The target was a type II toxin-antitoxin system PemK/MazF family toxin from Thomasclavelia ramosa.

Target sequence: MNIKRGEVYYINIENKTNHIQNGHRPYLIVSNNKCNEYSPTLLAVALTTKLKRLEMPTHVEINDLKVKSMALCEQIFTVSRDDICDENYMGTISNKTLHKINIALIESLGIID

Starting antibody Fv, numbered sequentially along its heavy (H:) and light (L:) chains: VH: QVQLVQSGAEVKKPGESVKVSCKASGYKFTPLFIHWVRQAPGQGLEWMGWIFIQEGITQYNEKFKGRVTITADKSTSTAYMELSSLRSEDTAVYYCAREVRSSLYWGQGTTVTVSS VL: DIQMTQSPSSLSASVGDRVTITCKASQNINENLAWYQQKPGKAPKLLISSWSSSVSGVPSRFSGSGSGTDFTLTISSLQPEDFATYFCQQNYSLPATFGQGTKVEIK

The two are predicted to dock like this:
């Protein structure tokens, strides 16, 4: 399966260190496409349909999907390639929106240059 | 192997309602999006509405808004479409379809006949 | 709403012919177009998806091309089982919309 940066998947990520969780959420792939081609793990940011605190510099409104969403670029996750399939694909955001994601990630990670 | 299995044919009178079920089986995951599309005899395909099952979010074709209700039970992977205030022009085959990357995979169809 | 217009509405062809069906969107849908085959009394079947170069169980004689607003389904060498109605569909934005269909008949 050829996973690309900017694709959104509905994934269940469980936190096994604390207790049983049911964390079905949309995740936006933000790892580079060279890694996406081969790596067993990918980097993603969580999305929400609850459009709160849009003024935060790490939040990006997404209008490119069939379900209006907001990316939470301060919530970066490692996701398993095994949890990604065509069946849970939700859409691909535009390059314009992905550029806003890049800016929000730079802010979130404290990258200065 | 992925299949959508719909409920059986129905015969209705004008003014009644019909509720068609669509059960998904053979999926690794519950389908995210289910579409409902109908086809009157000898006619093309007409989109009725859509549901995002996990969130219960729906959108309806404006033509049917007010008469169509789409619901889902994610625990059973089953979607439902209810069409109220039936008219003779609602005689059609009603399809559910699951979306995979914007393309549709269709159930077998449910014939609904509305006659006096 | 995005309107989908197919051409022609019907055609007659012989086994072995190359058949071309066109579909025009009223707005740019980039590459987000699918094609379906429907035989009488049956549900539509996916032939061409917007995201994969091939669909499982679909013969290689079926191909899709185009982008933006103008799209083409090509059957390179028509077979007896290909006599059916063909629909294009966009699901780029809701409501999803279909072309009116193209009936391919035996000559």

All structures and binding outcomes are computer predictions rather than measurements.

## Variant 1

Leucine in place of H:Phe52, in CDR-H2, was predicted to be a neutral change. Phenylalanine had rested against target Tyr10, Val67 and Met90, and the smaller leucine kept only Tyr10 and Val67. Neighbors may have compensated: H:Leu32 picked up Met90, H:Gln54 reached target His24, and H:Glu55 hydrogen-bonded to Tyr10. The starting design remained the current lead.

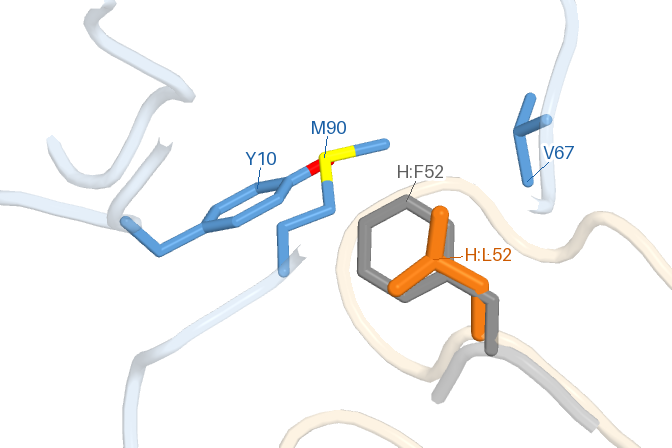
Leucine (orange, new) in place of H:Phe52 (gray, old), with target Tyr10, Val67 and Met90 in blue. Throughout, dashed lines are the polar contacts of just the one model drawn; a bond that most other predictions lack is treated as absent in the text.

## Variant 2

Aspartate in place of L:Asn91, in CDR-L3, left predicted target engagement comparable to that of the current lead. Asparagine had hydrogen-bonded to target Lys66, partly through the backbone. Despite its complementary charge, aspartate made no stable contact, although H:Phe33 gained packing against Lys66 and target Val67. The mutation was not retained.

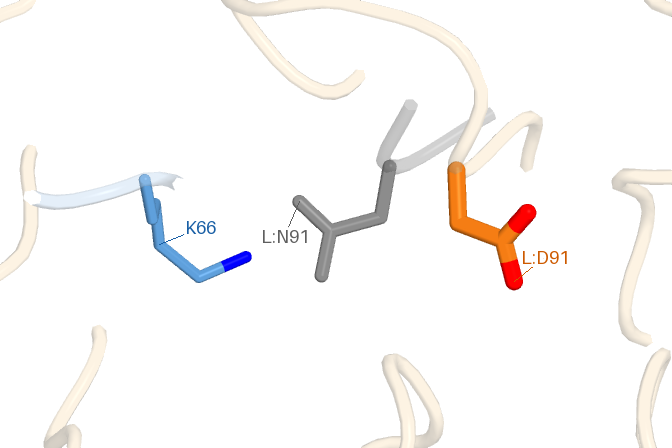
Aspartate in place of L:Asn91, with target Lys66.

## Variant 3

Leucine in place of H:Phe33, in CDR-H1, together with glycine in place of L:Asn91, proved neutral for predicted binding. Leucine lost the ring's contact with target Met90, while glycine kept only the backbone hydrogen bond to target Lys66.

The pose shifted: H:Pro31 took over target Tyr10 and Asn88 from H:Leu32, H:Phe29 reached target His24, and H:Phe52 left target Val67. These gains and losses apparently balanced, and neither mutation was kept.

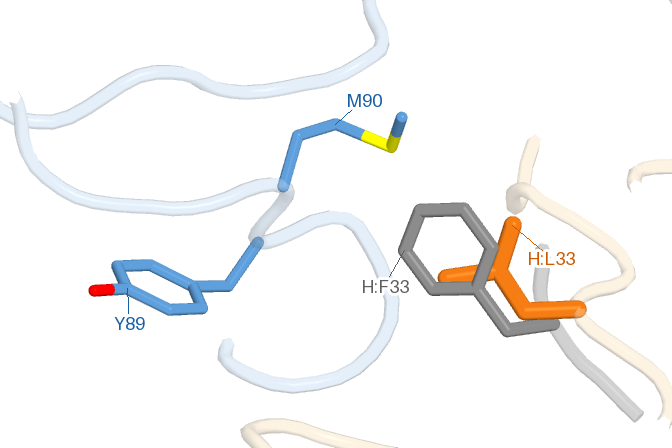
Leucine in place of H:Phe33, with target Tyr89 and Met90.

## Variant 4

With tryptophan in place of L:Asn91, predicted affinity stayed about where it was. The hydrogen bonds to target Lys66 disappeared and the indole found no lasting partner, though H:Phe33 gained contact with that lysine. Tolerance of acidic, tiny and bulky replacements suggested that the asparagine was dispensable. The current lead was unchanged.

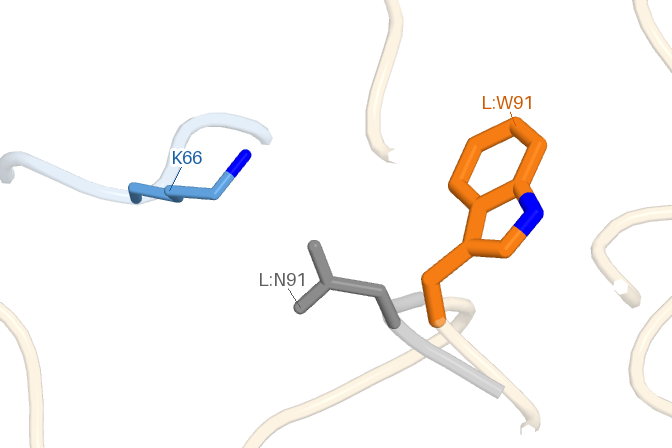
Tryptophan in place of L:Asn91, with target Lys66.

## Variant 5

Serine in place of H:Arg101 and alanine in place of H:Ser102, both in CDR-H3, greatly weakened predicted binding. Arginine had formed salt bridges with target Glu7 and Asp86, hydrogen-bonded to Tyr9, and packed against Asp86 and Tyr89. Serine offered only a hydrogen bond between its backbone and that of Asp86. At H:102, alanine traded a marginal contact with target Lys66 for packing on Tyr89.

Removing a long, positive side chain from this acidic site was the likely cause, although neither mutation was tested alone. Both were discarded.

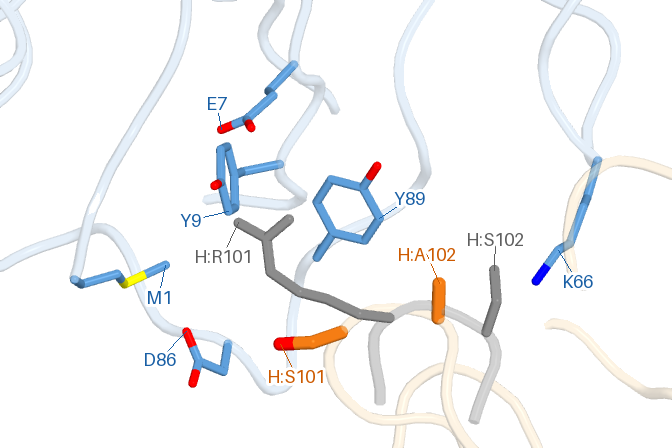
Serine in place of H:Arg101 and alanine in place of H:Ser102, with target residues including Glu7, Tyr9, Asp86 and Tyr89.

## Variant 6

Relative to the current lead, alanine in place of L:Trp51, in CDR-L2, made the Fv a better predicted binder. Tryptophan had lain against target Asp86, whereas alanine made no persistent contact. Elsewhere, H:Glu55 gained a hydrogen bond to target Tyr10.

A large hydrophobic ring may have been a poor neighbor for a carboxylate, but the contacts did not clearly explain the gain, since the same hydrogen bond had appeared in the neutral variant 1. This variant became the current lead.

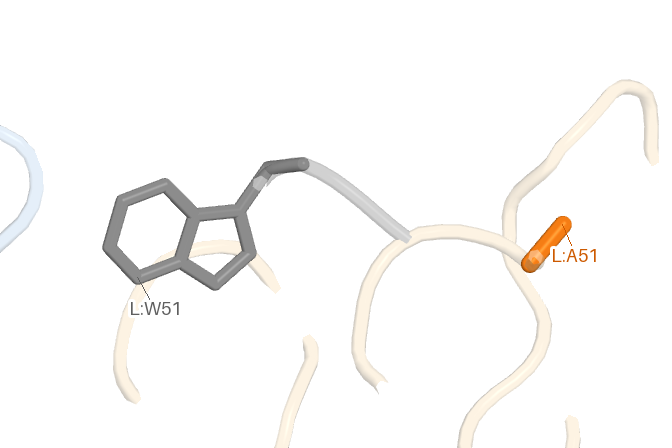
Alanine in place of L:Trp51, with the previous binder overlaid on the new pose and no target residue near enough to draw.

## Variant 7

Methionine in place of H:Phe52 was a predicted setback. It preserved contact with target Tyr10 and Met90 but lost Val67. H:Ile57 took up Val67, and H:Gln54 packed against and hydrogen-bonded to target His24, but this did not make up the difference. The flexible chain may have filled the hydrophobic site less well than a ring or a branched leucine. It was not kept.

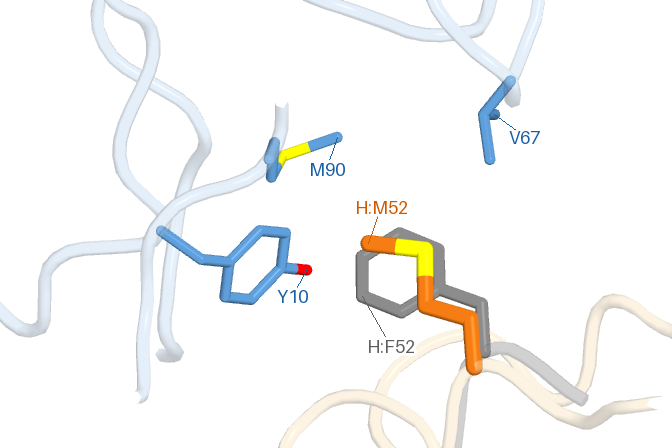
Methionine in place of H:Phe52, with target Tyr10, Val67 and Met90.

## Variant 8

Tryptophan in place of H:Phe52, combined with alanine in place of H:Ser103 in CDR-H3, improved predicted target engagement over the current lead. The indole retained target Tyr10, Val67 and Met90 and extended to Pro26. H:Phe29 also gained contact with target Cys85, and H:Ile57 with Val67.

Neither serine nor alanine at H:103 engaged the target steadily. Broader hydrophobic coverage by tryptophan was therefore a plausible explanation, though an indirect effect of alanine could not be excluded. Both mutations entered the current lead.

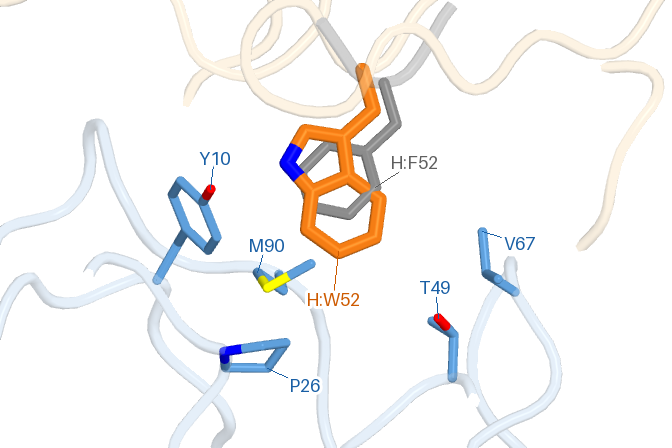
Tryptophan in place of H:Phe52, with target Tyr10, Pro26, Thr49, Val67 and Met90.

## Variant 9

Threonine in place of H:Leu32, in CDR-H1, came out as a heavy loser for predicted binding. Leucine had packed against target Tyr10 and Asn88, and the shorter, more polar threonine held neither. H:Phe29 also lost target Cys85 and Glu87, suggesting that the disturbance spread along the loop. Leucine was retained.

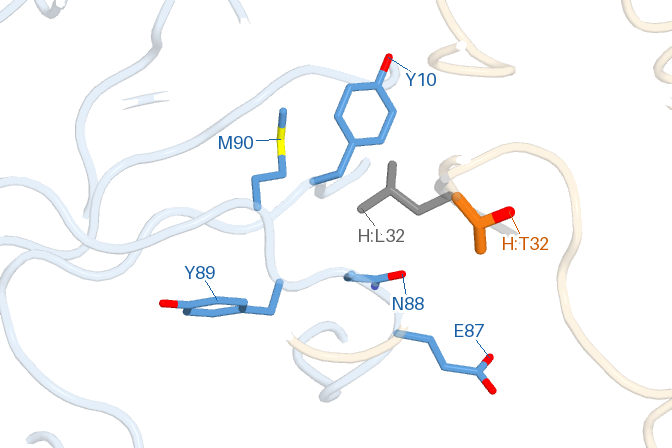
Threonine in place of H:Leu32, with target Tyr10, Glu87, Asn88, Tyr89 and Met90.

## Variant 10

With phenylalanine in place of H:Leu32, predicted affinity fell sharply. The ring lost target Tyr10 and Asn88 and only grazed Glu87. Hydrophobicity alone was apparently insufficient here, and the current lead stood.

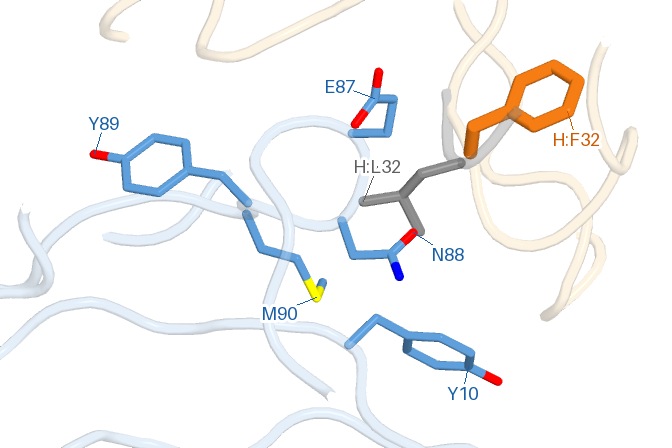
Phenylalanine in place of H:Leu32, with target Tyr10, Glu87, Asn88, Tyr89 and Met90.

## Variant 11

Tyrosine in place of H:Leu32 also greatly weakened predicted binding. It kept target Tyr10 and Asn88 and added Glu87, but H:Phe29 lost its contacts with target Cys85 and Glu87. Reaching leucine's partners was thus not enough, perhaps because a flat, bulky ring fitted the space poorly. The mutation was dropped.

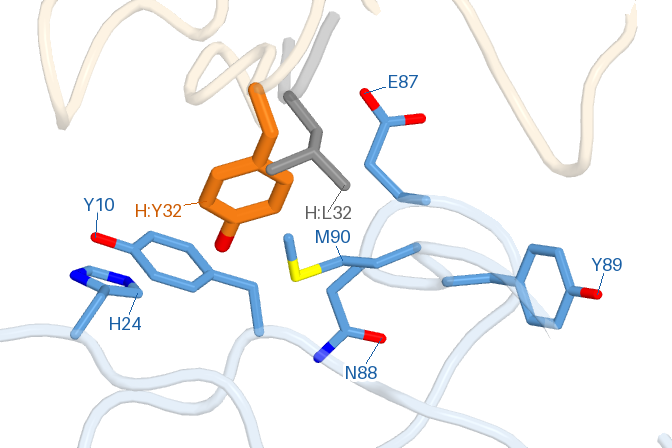
Tyrosine in place of H:Leu32, with target residues including Tyr10, His24, Glu87 and Asn88.

## Variant 12

Relative to the current lead, glutamate in place of H:Phe29 (CDR-H1) and arginine in place of H:Ile57 (CDR-H2) made a much poorer predicted binder. Phenylalanine had packed against target Cys85 and Glu87, whereas glutamate lay against His24. Arginine preserved isoleucine's contact with target Val67 and added packing and a hydrogen bond to Thr49.

Lost aromatic packing, or a negative charge introduced near Glu87, may have been responsible, but the cost could not be assigned to either mutation. Neither was kept.

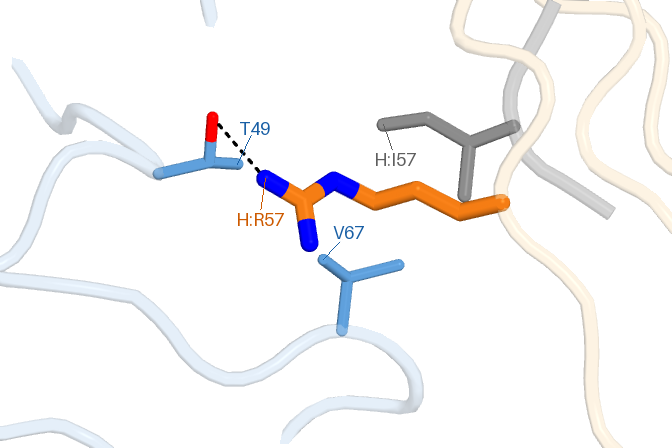
Arginine in place of H:Ile57, with target Thr49 and Val67.

## Variant 13

Histidine in place of H:Ser102 was a predicted improvement. Serine had only brushed target Tyr89, while histidine packed against it and hydrogen-bonded to target Lys66. The imidazole probably suited the site by offering both a flat surface for the tyrosine and a polar group for the lysine. This variant became the current lead.

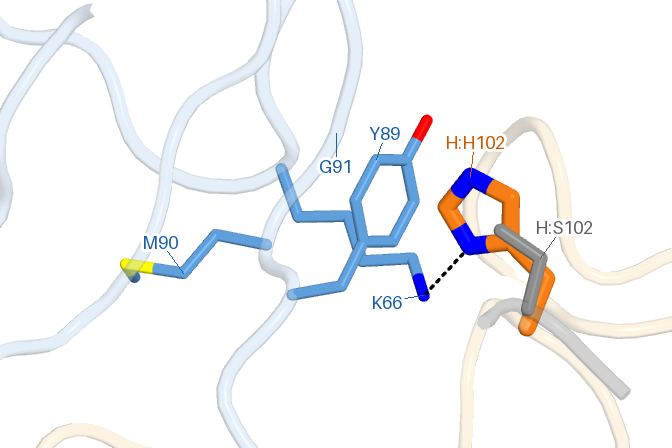
Histidine in place of H:Ser102, with target Lys66, Tyr89, Met90 and Gly91.

## Variant 14

Proline in place of H:Leu32 reduced predicted target engagement relative to the current lead. It kept target Tyr10 but lost Asn88, and may also have constrained the loop backbone. As smaller and larger replacements had all fared worse, the site appeared to select for leucine's size and shape. Proline was not retained.

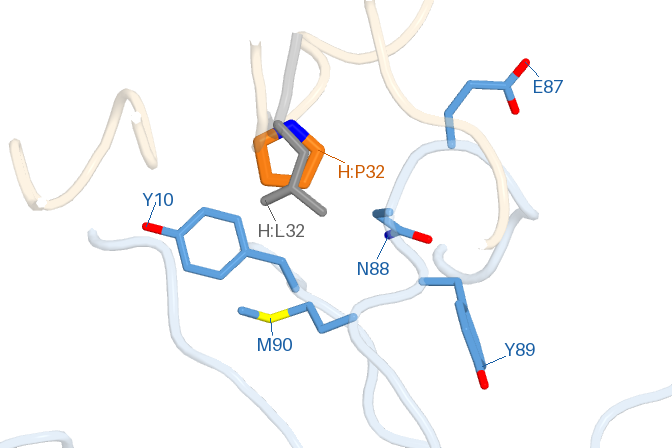
Proline in place of H:Leu32, with target Tyr10, Glu87, Asn88, Tyr89 and Met90.

## Variant 15

Phenylalanine in place of L:Tyr92, in CDR-L3, was neutral for predicted binding. Both rings made only glancing contact with target Lys66, so the hydroxyl seemed to contribute little. The current lead was unchanged.

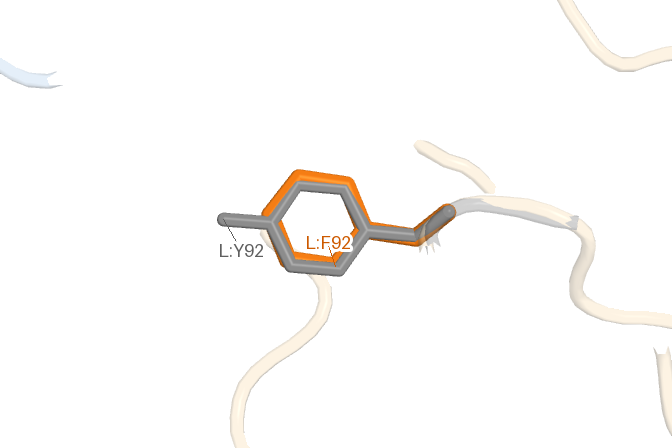
Phenylalanine in place of L:Tyr92, with no target residue near enough to draw.

## Final design and target preferences

Variant 13 was the best design overall, with a confidently modelled interface and far better predicted binding than the start. It carried alanine in place of L:Trp51, tryptophan in place of H:Phe52, histidine in place of H:Ser102 and alanine in place of H:Ser103.

Final sequence: VH: QVQLVQSGAEVKKPGESVKVSCKASGYKFTPLFIHWVRQAPGQGLEWMGWIWIQEGITQYNEKFKGRVTITADKSTSTAYMELSSLRSEDTAVYYCAREVRHALYWGQGTTVTVSS VL: DIQMTQSPSSLSASVGDRVTITCKASQNINENLAWYQQKPGKAPKLLISSASSSVSGVPSRFSGSGSGTDFTLTISSLQPEDFATYFCQQNYSLPATFGQGTKVEIK

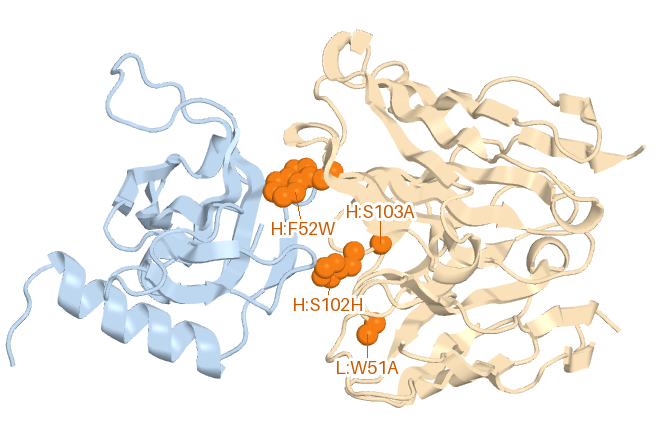
The final complex, with the target in pale blue, the binder in pale orange and the side chains that differ from the start as orange spheres.

The predictions favored an interface carried mainly by the heavy chain. They supported a large aromatic at H:52, where tryptophan finally covered target Tyr10, Pro26, Thr49, Val67 and Met90, and leucine at H:32 against target Tyr10 and Asn88. In CDR-H3, they favored keeping H:Arg101 at target Glu7 and Asp86, and a polar ring at H:102 bridging target Lys66 and Tyr89. That lysine was also held by H:Trp50, H:Glu99 and L:Leu94, which were never varied.

On the light chain, alanine was preferred to the bulky L:Trp51 near target Asp86, while L:91 and L:92 tolerated the replacements tried. The predictions argued against smaller or aromatic residues at H:32, methionine at H:52, the paired shortening of H:101 and mutation of H:102 to alanine, and the paired introduction of charges at H:29 and H:57.